# Reading a Binder Interface One Step at a Time: 2-(3-Amino-3-carboxypropyl)histidine Synthase

The target is 2-(3-amino-3-carboxypropyl)histidine synthase from Candidatus Nanopusillus sp.

Target sequence: MDTHYIPTKIIIKELKNFDKLLNILPKKVGIVTIIQYLDIAKKIKKILEEKGFVVYSKKSEFYPEMIILGCDVSAADVNTDTILFIGSGRFHALEIARKLNKNVIIYDPITGNILFIKDDNFETKVTLLLSEIKYSKKVGIITSIKPGQYYIQKVLRIKEELEKKGKEVFLFLADNINFEEFQNFPDIDFWIIAACPRLIDDILERKIKVITIDILEKHITML

Starting binder sequence: NYNKLFILFHEDDGKSSVLQMFAFNLSKEDFKNIFKVLSKIKSEDDYKKFKEFIIKLAKENEQ

Modelled complex:
């Protein structure tokens, strides 16, 4: 069976709701996009500059100017408070807002939809967790005992630091870490998981009193 | 000078998981010894020996 790849090129004849976009953009703005919209994003940049905006764009080491890919948002690291993302969906905009602490405006050039992503939701959520652990008295630290996961030295160091701050620390060693089992220990005010810091996103979605040990360590002086 | 330690093992025989929980109040020396043993776990056999050690230690503390 022969398979032919047909290249798709998105041809946009009209920028829907573009006047609305012009009314909300700050005069200094960064611009980023994904590869599928690069041509229209270049056109939008030129139009904005003709209308008096100062538009910043940046080339990453491996990608064309304006391009973000996956978790690499370095093209958005420009000297503006706001980033215009030409594209759809919230994933890249959330990564920019979280990693660079910037406001993101999404403009979908196909539909004309305009969405706002507020900066600092991640830092705000982490700050709230840090406040909760600051006033906690009984803290559980849990880590895995299976080979290939090794946080023991960091666990012992963080335990000592928390005890110096007046906390009663309970250590938990588990073959598998299961958030639902935390309810078996109702006297524990707050949990620290000694595991990959990427778990923080899953933790924040669950709205539980838990933080990862690497994020806590980064902020230990504020407790 | 003692440390509260909990150790959680899950038994899984295909479709169910049973939690075994062991709770210890340890002297500083026993606490250090347990973590020294943990640092040497590199294989499934090492893990099995560690689990047997914890079960034995728990039985001794019940007496």
């Amino acid at each position: 069976m022969d398979t032919h790849y047909i290249p798709t090129k998105i041809i946009i004849k009209e920028l829907k709701n573009f006047d609305k976009l012009l009314n909300i953009l700050p005069k200094k703005v960064g611009i980023v996009t994904i590869i599928q919209y690069l041509d229209i994003a270049k056109k939008i940049k030129k139009i904005l500059e003709e209308k008096g905006f100062v538009v910043y764009s940046k080339k990453s080491e491996f990608y064309p100017e304006m391009i973000i890919l996956g978790c690499d948002v370095s093209a958005a690291d420009v000297n503006t408070d706001t980033i215009l993302f030409i594209g759809s969906g919230r994933f890249h905009a959330l990564e920019i807002a979280r990693k660079l602490n910037k406001n993101v405006i999404i403009y979908d050039p196909i539909t004309g939809n305009i969405l706002f992503i507020k900066d600092d939701n991640f830092e705000t959520k982490v700050t709230l967790l840090l406040s909760e652990i600051k006033y906690s008295k009984k803290v559980g630290i849990i880590t895995s005992i299976k080979p290939g996961q090794y946080y023991i030295q960091k666990v012992l160091r963080i335990k000592e630091e928390l005890e110096k701050k007046g906390k009663e620390v309970f250590l938990f060693l588990a073959d598998n870490i299961n958030f639902e089992e935390f309810q078996n220990f109702p006297d524990i005010d707050f949990w620290i998981i000694a595991a990959c810091p990427r778990l923080i996103d899953d933790i924040l979605e669950r709205k539980i009193k838990v933080i990862t040990i690497d994020i806590l360590e980064k902020h230990i002086t504020m407790l | 000078n003692y440390n509260k330690l909990f150790i959680l093992f899950h038994e899984d025989d295909g479709k169910s998981s049973v939690l075994q929980m062991f709770a210890f109040n340890l002297s500083k020396e026993d606490f250090k010894n347990i973590f020294k043993v943990l640092s040497k776990i590199k294989s499934e056999d090492d893990y099995k020996k560690f689990k047997e050690f914890i079960i034995k230690l728990a039985k001794e503390n019940e007496q």

All structures and outcomes here are computed; nothing was measured in the laboratory, so each effect on binding is a model's prediction.

## The first strand of the binder

The first step makes two replacements in the binder's first strand: leucine 5 to alanine and leucine 8 to isoleucine. Predicted affinity is lower, and the starting design remains the baseline. In that baseline, Leu5 packs against the target's Leu171 and Leu173; Ala5 keeps only a marginal contact with Leu171. Ile8 retains Leu8's backbone hydrogen bonds with Leu173 and Asp175 and its packing on Ala174. The likelier weakness is therefore the small alanine, which offers little nonpolar surface to the two target leucines, though the pair is not tested separately.

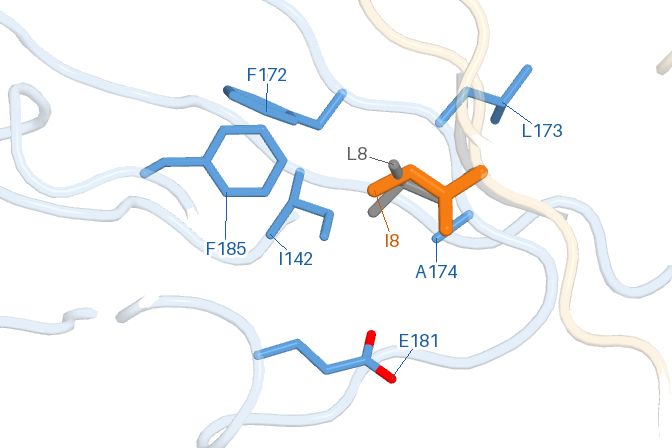
Leucine 8 to isoleucine, with the old side chain in gray, the new one in orange and target residues including Leu173, Ala174 and Phe185 in blue. Dashes in these pictures mark polar contacts in a single prediction; only those that persist from model to model count as bonds in the text.

The next step combines phenylalanine 6 to glutamate with leucine 8 to isoleucine, both in the first strand. The pair is computed to be strongly unfavorable, so the baseline stands. Phe6 packs on three target phenylalanines, Phe170, Phe172 and Phe185, while its backbone pairs with Leu171 and Leu173. Glu6 keeps the backbone pairing but only the Phe172 packing. A charged side chain is probably a poor match for this aromatic patch. Ile8 keeps its earlier contacts and adds Phe185, yet its own effect remains unisolated.

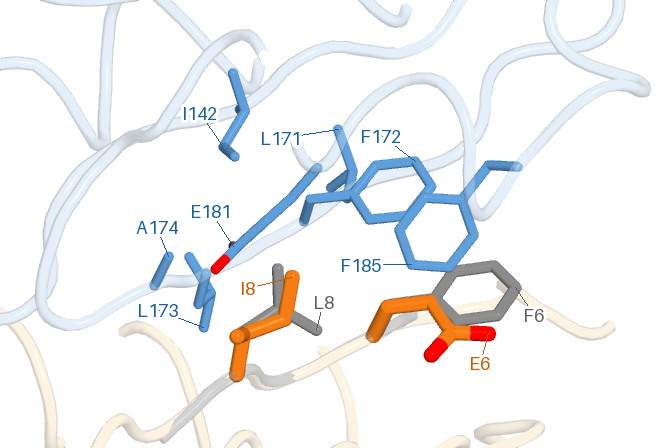
Phenylalanine 6 to glutamate and leucine 8 to isoleucine, beside target residues Phe172, Leu173 and Phe185.

## The end of the strand and the first helix

This step replaces histidine 10 with lysine at the end of the first strand, and phenylalanine 35 with valine in the first helix. Predicted affinity is lower; neither replacement is kept. His10 hydrogen-bonds to the target's Asp175 and Glu181 and packs on both, as well as on Asn176. Lys10 retains only the hydrogen bond from its backbone to Asp175. Meanwhile Phe35, which packs on Ile152, Leu156, Leu171 and Leu173, gives way to a valine touching Leu156 alone. Lysine's positive charge might seem suited to two acidic residues, but the model shows no side-chain contact with either. Lost contacts at both positions may contribute.

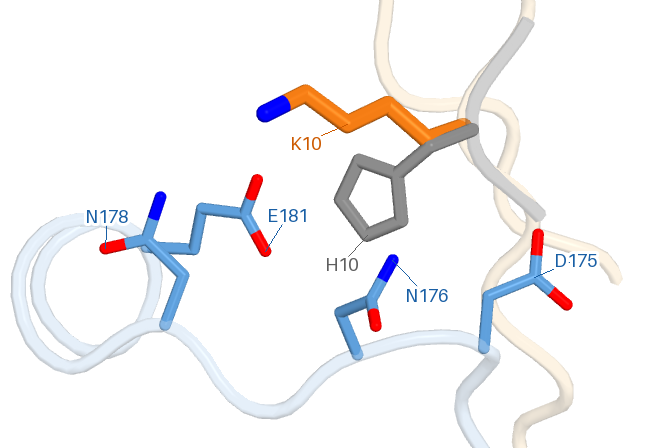
Histidine 10 to lysine, near target residues Asp175, Asn176 and Glu181.

Three replacements come next: leucine 5 to isoleucine and phenylalanine 9 to histidine in the first strand, and leucine 19 to methionine in the second. Together they are computed to be highly unfavorable, and the baseline is unchanged. In it, Leu5 packs on Leu171 and Leu173, Phe9 on Ile145, and Leu19 on Glu181. The model cannot place this variant reliably against the target, so its new contacts cannot be described. One plausible difficulty is histidine's greater polarity beside Ile145, but the result belongs to all three changes.

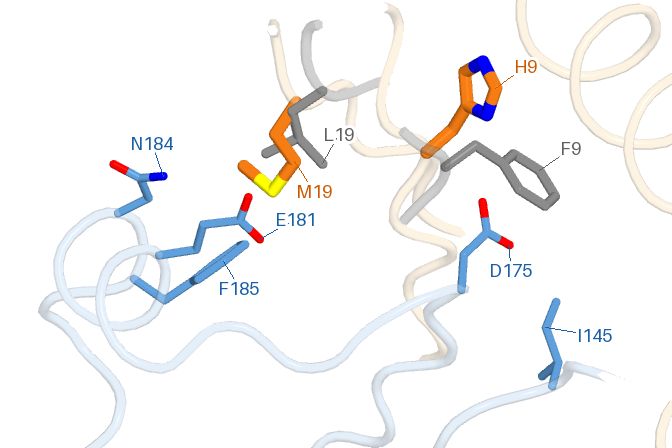
Leucine 19 to methionine and phenylalanine 9 to histidine, with target residues Ile145, Asp175 and Glu181.

Another three-part step changes leucine 5 to alanine, phenylalanine 9 to methionine, and isoleucine 41 to glutamate in the loop after the first helix. Predicted affinity is much lower, leaving the baseline in place. Before the change, Leu5 covers Leu171 and Leu173, Phe9 meets Ile145, and Ile41 packs on Pro147. Again the variant has no dependable predicted placement. Putting a charge where Ile41 meets a nonpolar proline may be costly, but the smaller Ala5 and the loss of an aromatic ring at position 9 are equally open explanations.

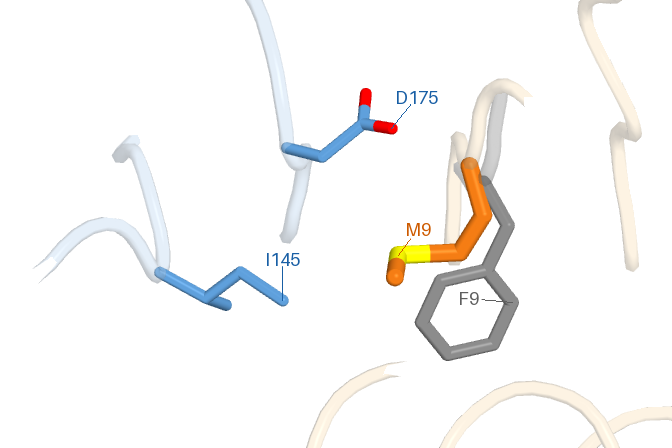
Phenylalanine 9 to methionine, close to target residues Ile145 and Asp175.

Here both replacements lie in the first helix: phenylalanine 35 to valine and serine 39 to methionine. Predicted affinity is essentially unchanged, so the baseline is retained. Val35 keeps the Leu156 contact but loses Phe35's packing on Ile152, Leu171 and Leu173. Ser39 only grazes Tyr150, whereas Met39 packs on Ile152 and Gln153. The larger nonpolar side chain at 39 may compensate for the smaller one at 35, although neither effect is measured by itself.

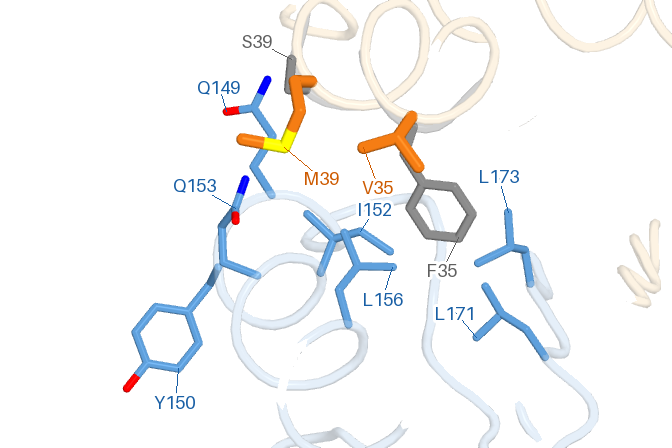
Phenylalanine 35 to valine and serine 39 to methionine, around target residues Ile152, Gln153 and Leu156.

## Strand and helix together

This step replaces phenylalanine 6 with leucine and isoleucine 7 with valine in the first strand, and leucine 38 with isoleucine in the first helix. The model finds no meaningful difference, and the baseline stays. Leu6 preserves the packing on Phe170, Phe172 and Phe185 and the backbone pairing with Leu171 and Leu173. Val7 still packs on Leu173. Ile38 also keeps Leu173 but exchanges Ile145 for Ile152. All three positions remain nonpolar, which probably helps explain the small effect.

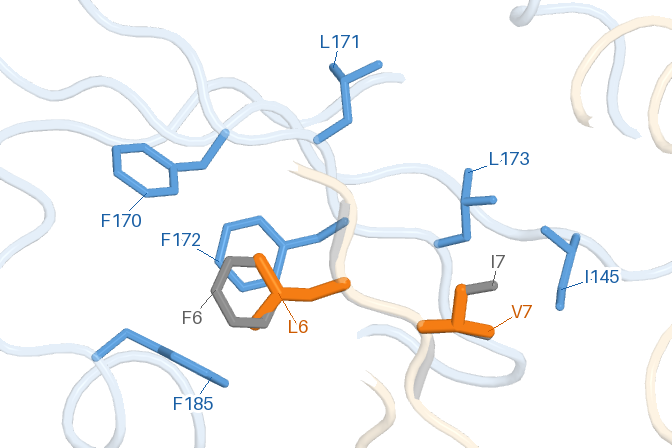
Phenylalanine 6 to leucine and isoleucine 7 to valine, against target residues Phe172, Leu173 and Phe185.

Position 6 changes again, from phenylalanine to valine, alongside tyrosine 47 to methionine in the second helix. Predicted affinity is higher. Both replacements are carried forward, and this variant becomes the baseline. Val6 gives up Phe170 but still packs on Phe172 and Phe185, with its backbone hydrogen bonds to Leu171 and Leu173 intact. Met47 packs on Ile145, just as Tyr47 does. These contacts show that both smaller nonpolar side chains are accommodated, but they do not explain the gain or divide it between them.

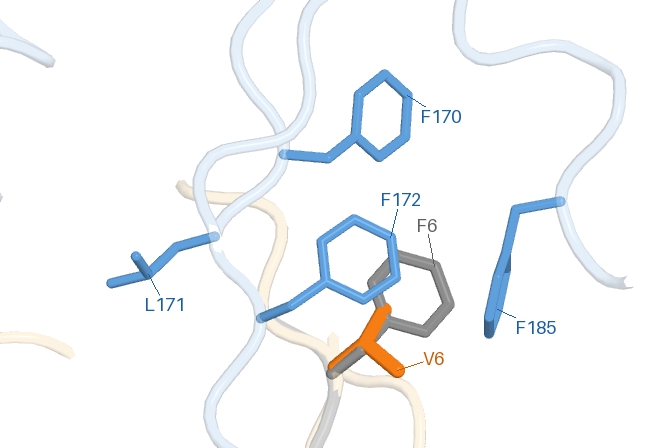
Phenylalanine 6 to valine, next to target residues Phe170, Phe172 and Phe185.

## Around Asp175 and Glu181

The step here joins phenylalanine 9 to methionine in the first strand with leucine 19 to asparagine in the second. It is computed to be strongly unfavorable, and the baseline does not move. Met9 loses Phe9's packing on Ile145 and only brushes Asp175. Asn19 replaces Leu19's packing on Glu181 with a hydrogen bond. Nearby, Lys51 gains a salt bridge with Asp175, but His10 loses its side-chain hydrogen bonds to Asp175 and Glu181. The new polar contacts apparently do not repay what is lost, though the contribution of each replacement is unclear.

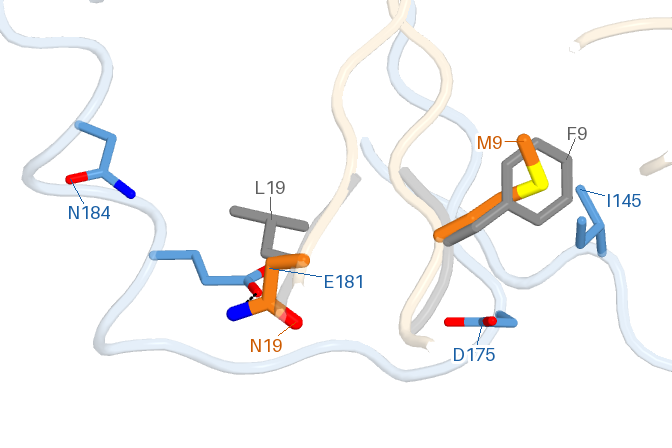
Leucine 19 to asparagine and phenylalanine 9 to methionine, by target residues Ile145, Asp175 and Glu181.

Next, isoleucine 7 becomes glutamine in the first strand and leucine 38 becomes phenylalanine in the first helix. Predicted affinity is much lower, so both are set aside. In the baseline, Ile7 packs on Leu173, while Leu38 packs on Ile145 and its backbone hydrogen-bonds to Gln149. No trustworthy arrangement is predicted for the variant. Polar glutamine is a doubtful partner for Leu173, but the larger side chain at 38 could also matter.

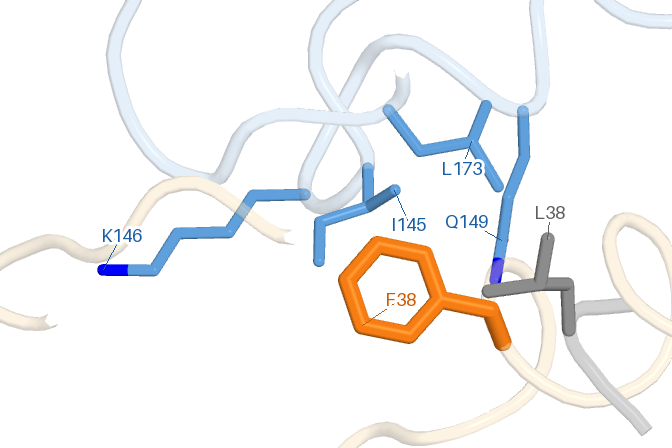
Leucine 38 to phenylalanine, laid onto the earlier design's pose near target residues Ile145, Gln149 and Leu173.

## The charged edge and its neighbors

This step changes lysine 4 to methionine in the first strand, leucine 19 to histidine in the second, and phenylalanine 31 to glutamine in the first helix. The combination is computed to be very unfavorable; the baseline persists. Met4 keeps the packing on Phe170 and the backbone pairing with Leu171, but loses Lys4's salt bridge with Glu168. His19 has no steady contact in place of Leu19's packing on Glu181. Gln31 holds on to Leu171 while losing Leu156 and Lys159. Loss of the positive charge opposite Glu168 is one likely contributor among the three changes.

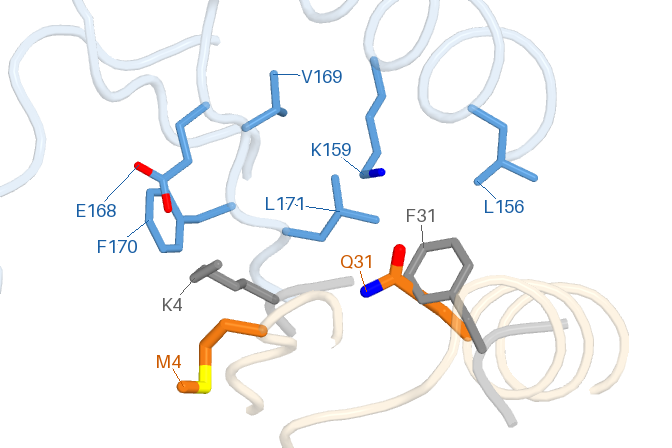
Lysine 4 to methionine and phenylalanine 31 to glutamine, facing target residues Leu156, Glu168 and Phe170.

Asparagine 3 to phenylalanine, at the start of the first strand, is paired with leucine 19 to isoleucine in the second. Predicted affinity is lower, and the baseline remains. Asn3 hydrogen-bonds to the target's Lys159; Phe3 packs on that lysine instead. Ile19 preserves the packing on Glu181. Elsewhere, Val6 loses Phe185 and Phe35 loses Leu156 and Leu171. Exchanging a polar partner for an aromatic one may suit Lys159 less well, but the wider shifts prevent a firm assignment.

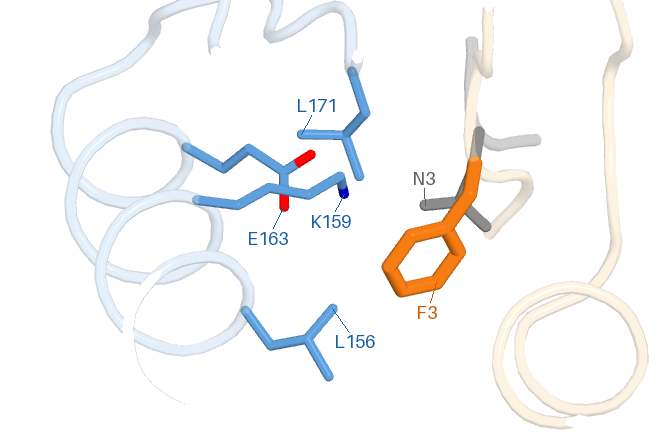
Asparagine 3 to phenylalanine, beside target residues Leu156, Lys159 and Leu171.

## The second strand and the loop

Three replacements are made here: methionine 21 to isoleucine and alanine 23 to glutamate in the second strand, and isoleucine 41 to valine in the loop. Predicted affinity is higher, so all three are carried forward into a new baseline. Ile21 keeps Met21's packing on Phe185. Glu23 makes a faint contact with Phe185 where Ala23 has no steady one. Val41 lightly touches Pro147 rather than Gln149, and unchanged Leu8 now packs on Phe185. These modest shifts do not clearly account for the improvement, nor do they show which replacement matters most.

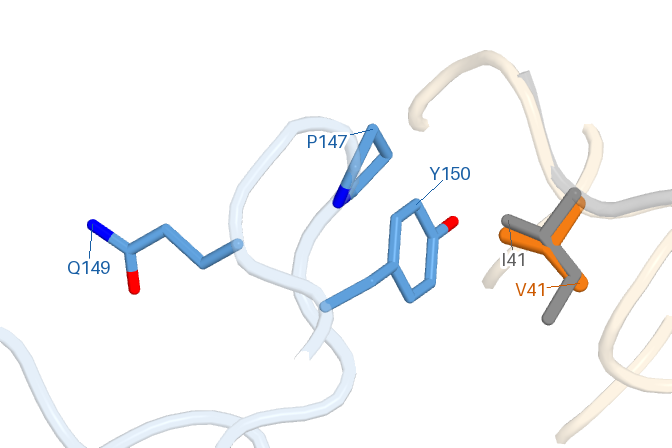
Isoleucine 41 to valine, near target residues Pro147, Gln149 and Tyr150.

## Returning to the strand and helix

Leucine 8 to methionine in the first strand is combined with leucine 38 to phenylalanine in the first helix. Predicted affinity is much lower, and the baseline is kept. Met8 retains the backbone bonds with Leu173 and Asp175 and the packing on Ala174 and Phe185. Phe38 keeps Ile145 and adds Ile152, while Phe35 loses Leu156. That single loss hardly explains so large a drop; the contacts leave the cause unresolved.

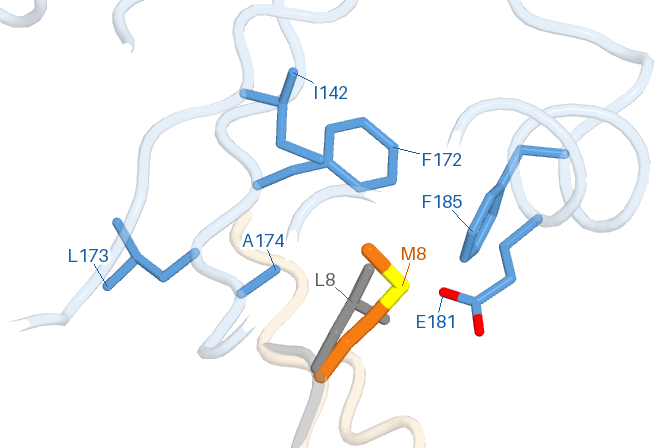
Leucine 8 to methionine, among target residues Leu173, Ala174 and Phe185.

The following step replaces lysine 4 with proline and leucine 38 with phenylalanine. It is computed to be unfavorable, leaving the baseline intact. Pro4 still packs on Phe170 but loses both the salt bridge with Glu168 and the backbone pairing with Leu171. Phe38 packs more widely, reaching Gly148, Ile152 and Leu173 as well as Ile145. Uncharged proline cannot replace lysine's attraction to Glu168, a probable cost that the added packing does not offset.

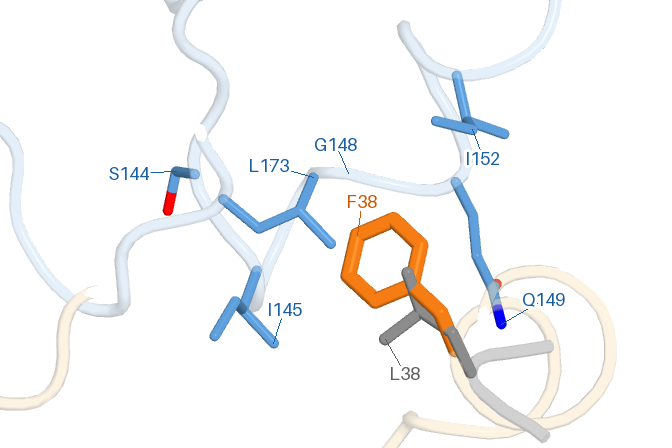
Leucine 38 to phenylalanine, surrounded by target residues Ile145, Ile152 and Leu173.

In this step isoleucine 7 becomes valine, phenylalanine 9 becomes leucine, and isoleucine 34 in the first helix becomes valine. Predicted affinity holds about level, so the baseline is not replaced. Val7 still packs on Leu173. Leu9 has only slight contact with Ile145 and Asp175, and Val34 lightly touches Leu173. Lys51 gains a salt bridge with Asp175, which may help balance the weaker contact at 9.

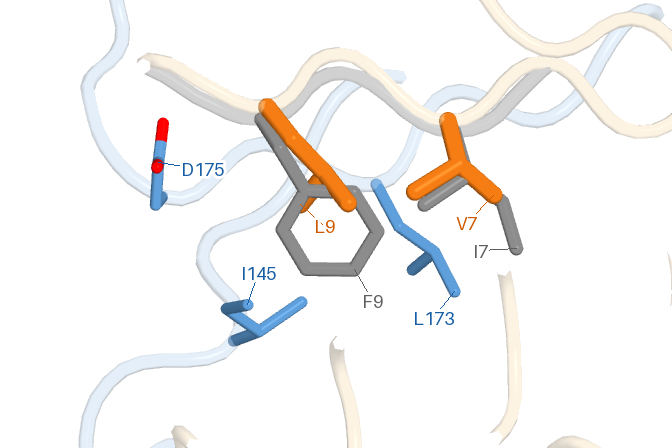
Phenylalanine 9 to leucine and isoleucine 7 to valine, with target residues Ile145, Leu173 and Asp175.

Isoleucine 7 to valine appears again, now with leucine 19 to phenylalanine and leucine 38 to methionine. Predicted affinity is lower, and none of the three is adopted. Val7 keeps Leu173, Phe19 keeps Glu181, and Met38 adds Ile152 and Leu173 to Ile145. Glu44 also gains a salt bridge with Lys146, while His10 loses its packing on Glu181. The added contacts do not bring a predicted benefit, and the one loss is not enough to identify a cause.

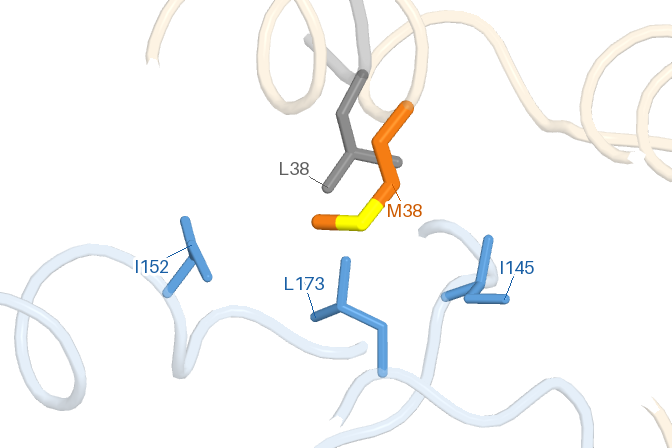
Leucine 38 to methionine, near target residues Ile145, Ile152 and Leu173.

## The resulting complex

The best design overall is the baseline carrying Val6, Ile21, Glu23, Val41 and Met47. Its predicted affinity is much higher than that of the starting design.

Final binder sequence: NYNKLVILFHEDDGKSSVLQIFEFNLSKEDFKNIFKVLSKVKSEDDMKKFKEFIIKLAKENEQ

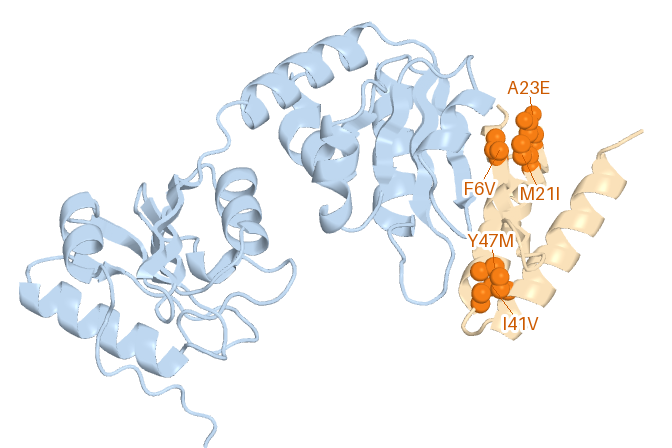
The whole final complex, with the target in pale blue, the binder in pale orange and the side chains that differ from the start as orange spheres.

## What this target wants from a binder

The predictions favor a first strand that pairs its backbone with the target's Leu171, Leu173 and Asp175 while presenting nonpolar side chains. Position 6 accepts valine or leucine near Phe172 and Phe185; glutamate is best avoided. Valine is tolerated at position 7, whereas glutamine appears only in a strongly unfavorable pair. Leucine remains the safest choice at 5 and 8, although its alternatives were never tested alone. At 9, phenylalanine is retained and leucine may be tolerated; histidine and methionine occur only in unfavorable combinations.

At the strand's ends, the predictions support keeping Asn3 near Lys159, Lys4 opposite Glu168, and His10 beside Asp175 and Glu181. Each replacement tried there belongs to an unfavorable step, but always with other changes.

The first helix should keep nonpolar surface toward Ile145, Ile152, Leu156, Leu171 and Leu173. Phe31 and Phe35 supply much of it, although Val35 is tolerated alongside Met39. Leucine is retained at 38, and isoleucine is tolerated there in combination; phenylalanine and methionine are doubtful despite their added contacts.

In the second strand, Leu19 is the cautious choice beside Glu181, and Ile21 suits Phe185. Val41 and Met47 also belong to favorable combinations, while a charge at 41 is a risk. More contact alone is no guarantee of higher predicted affinity: the character of each side chain, and the company it keeps, matter too.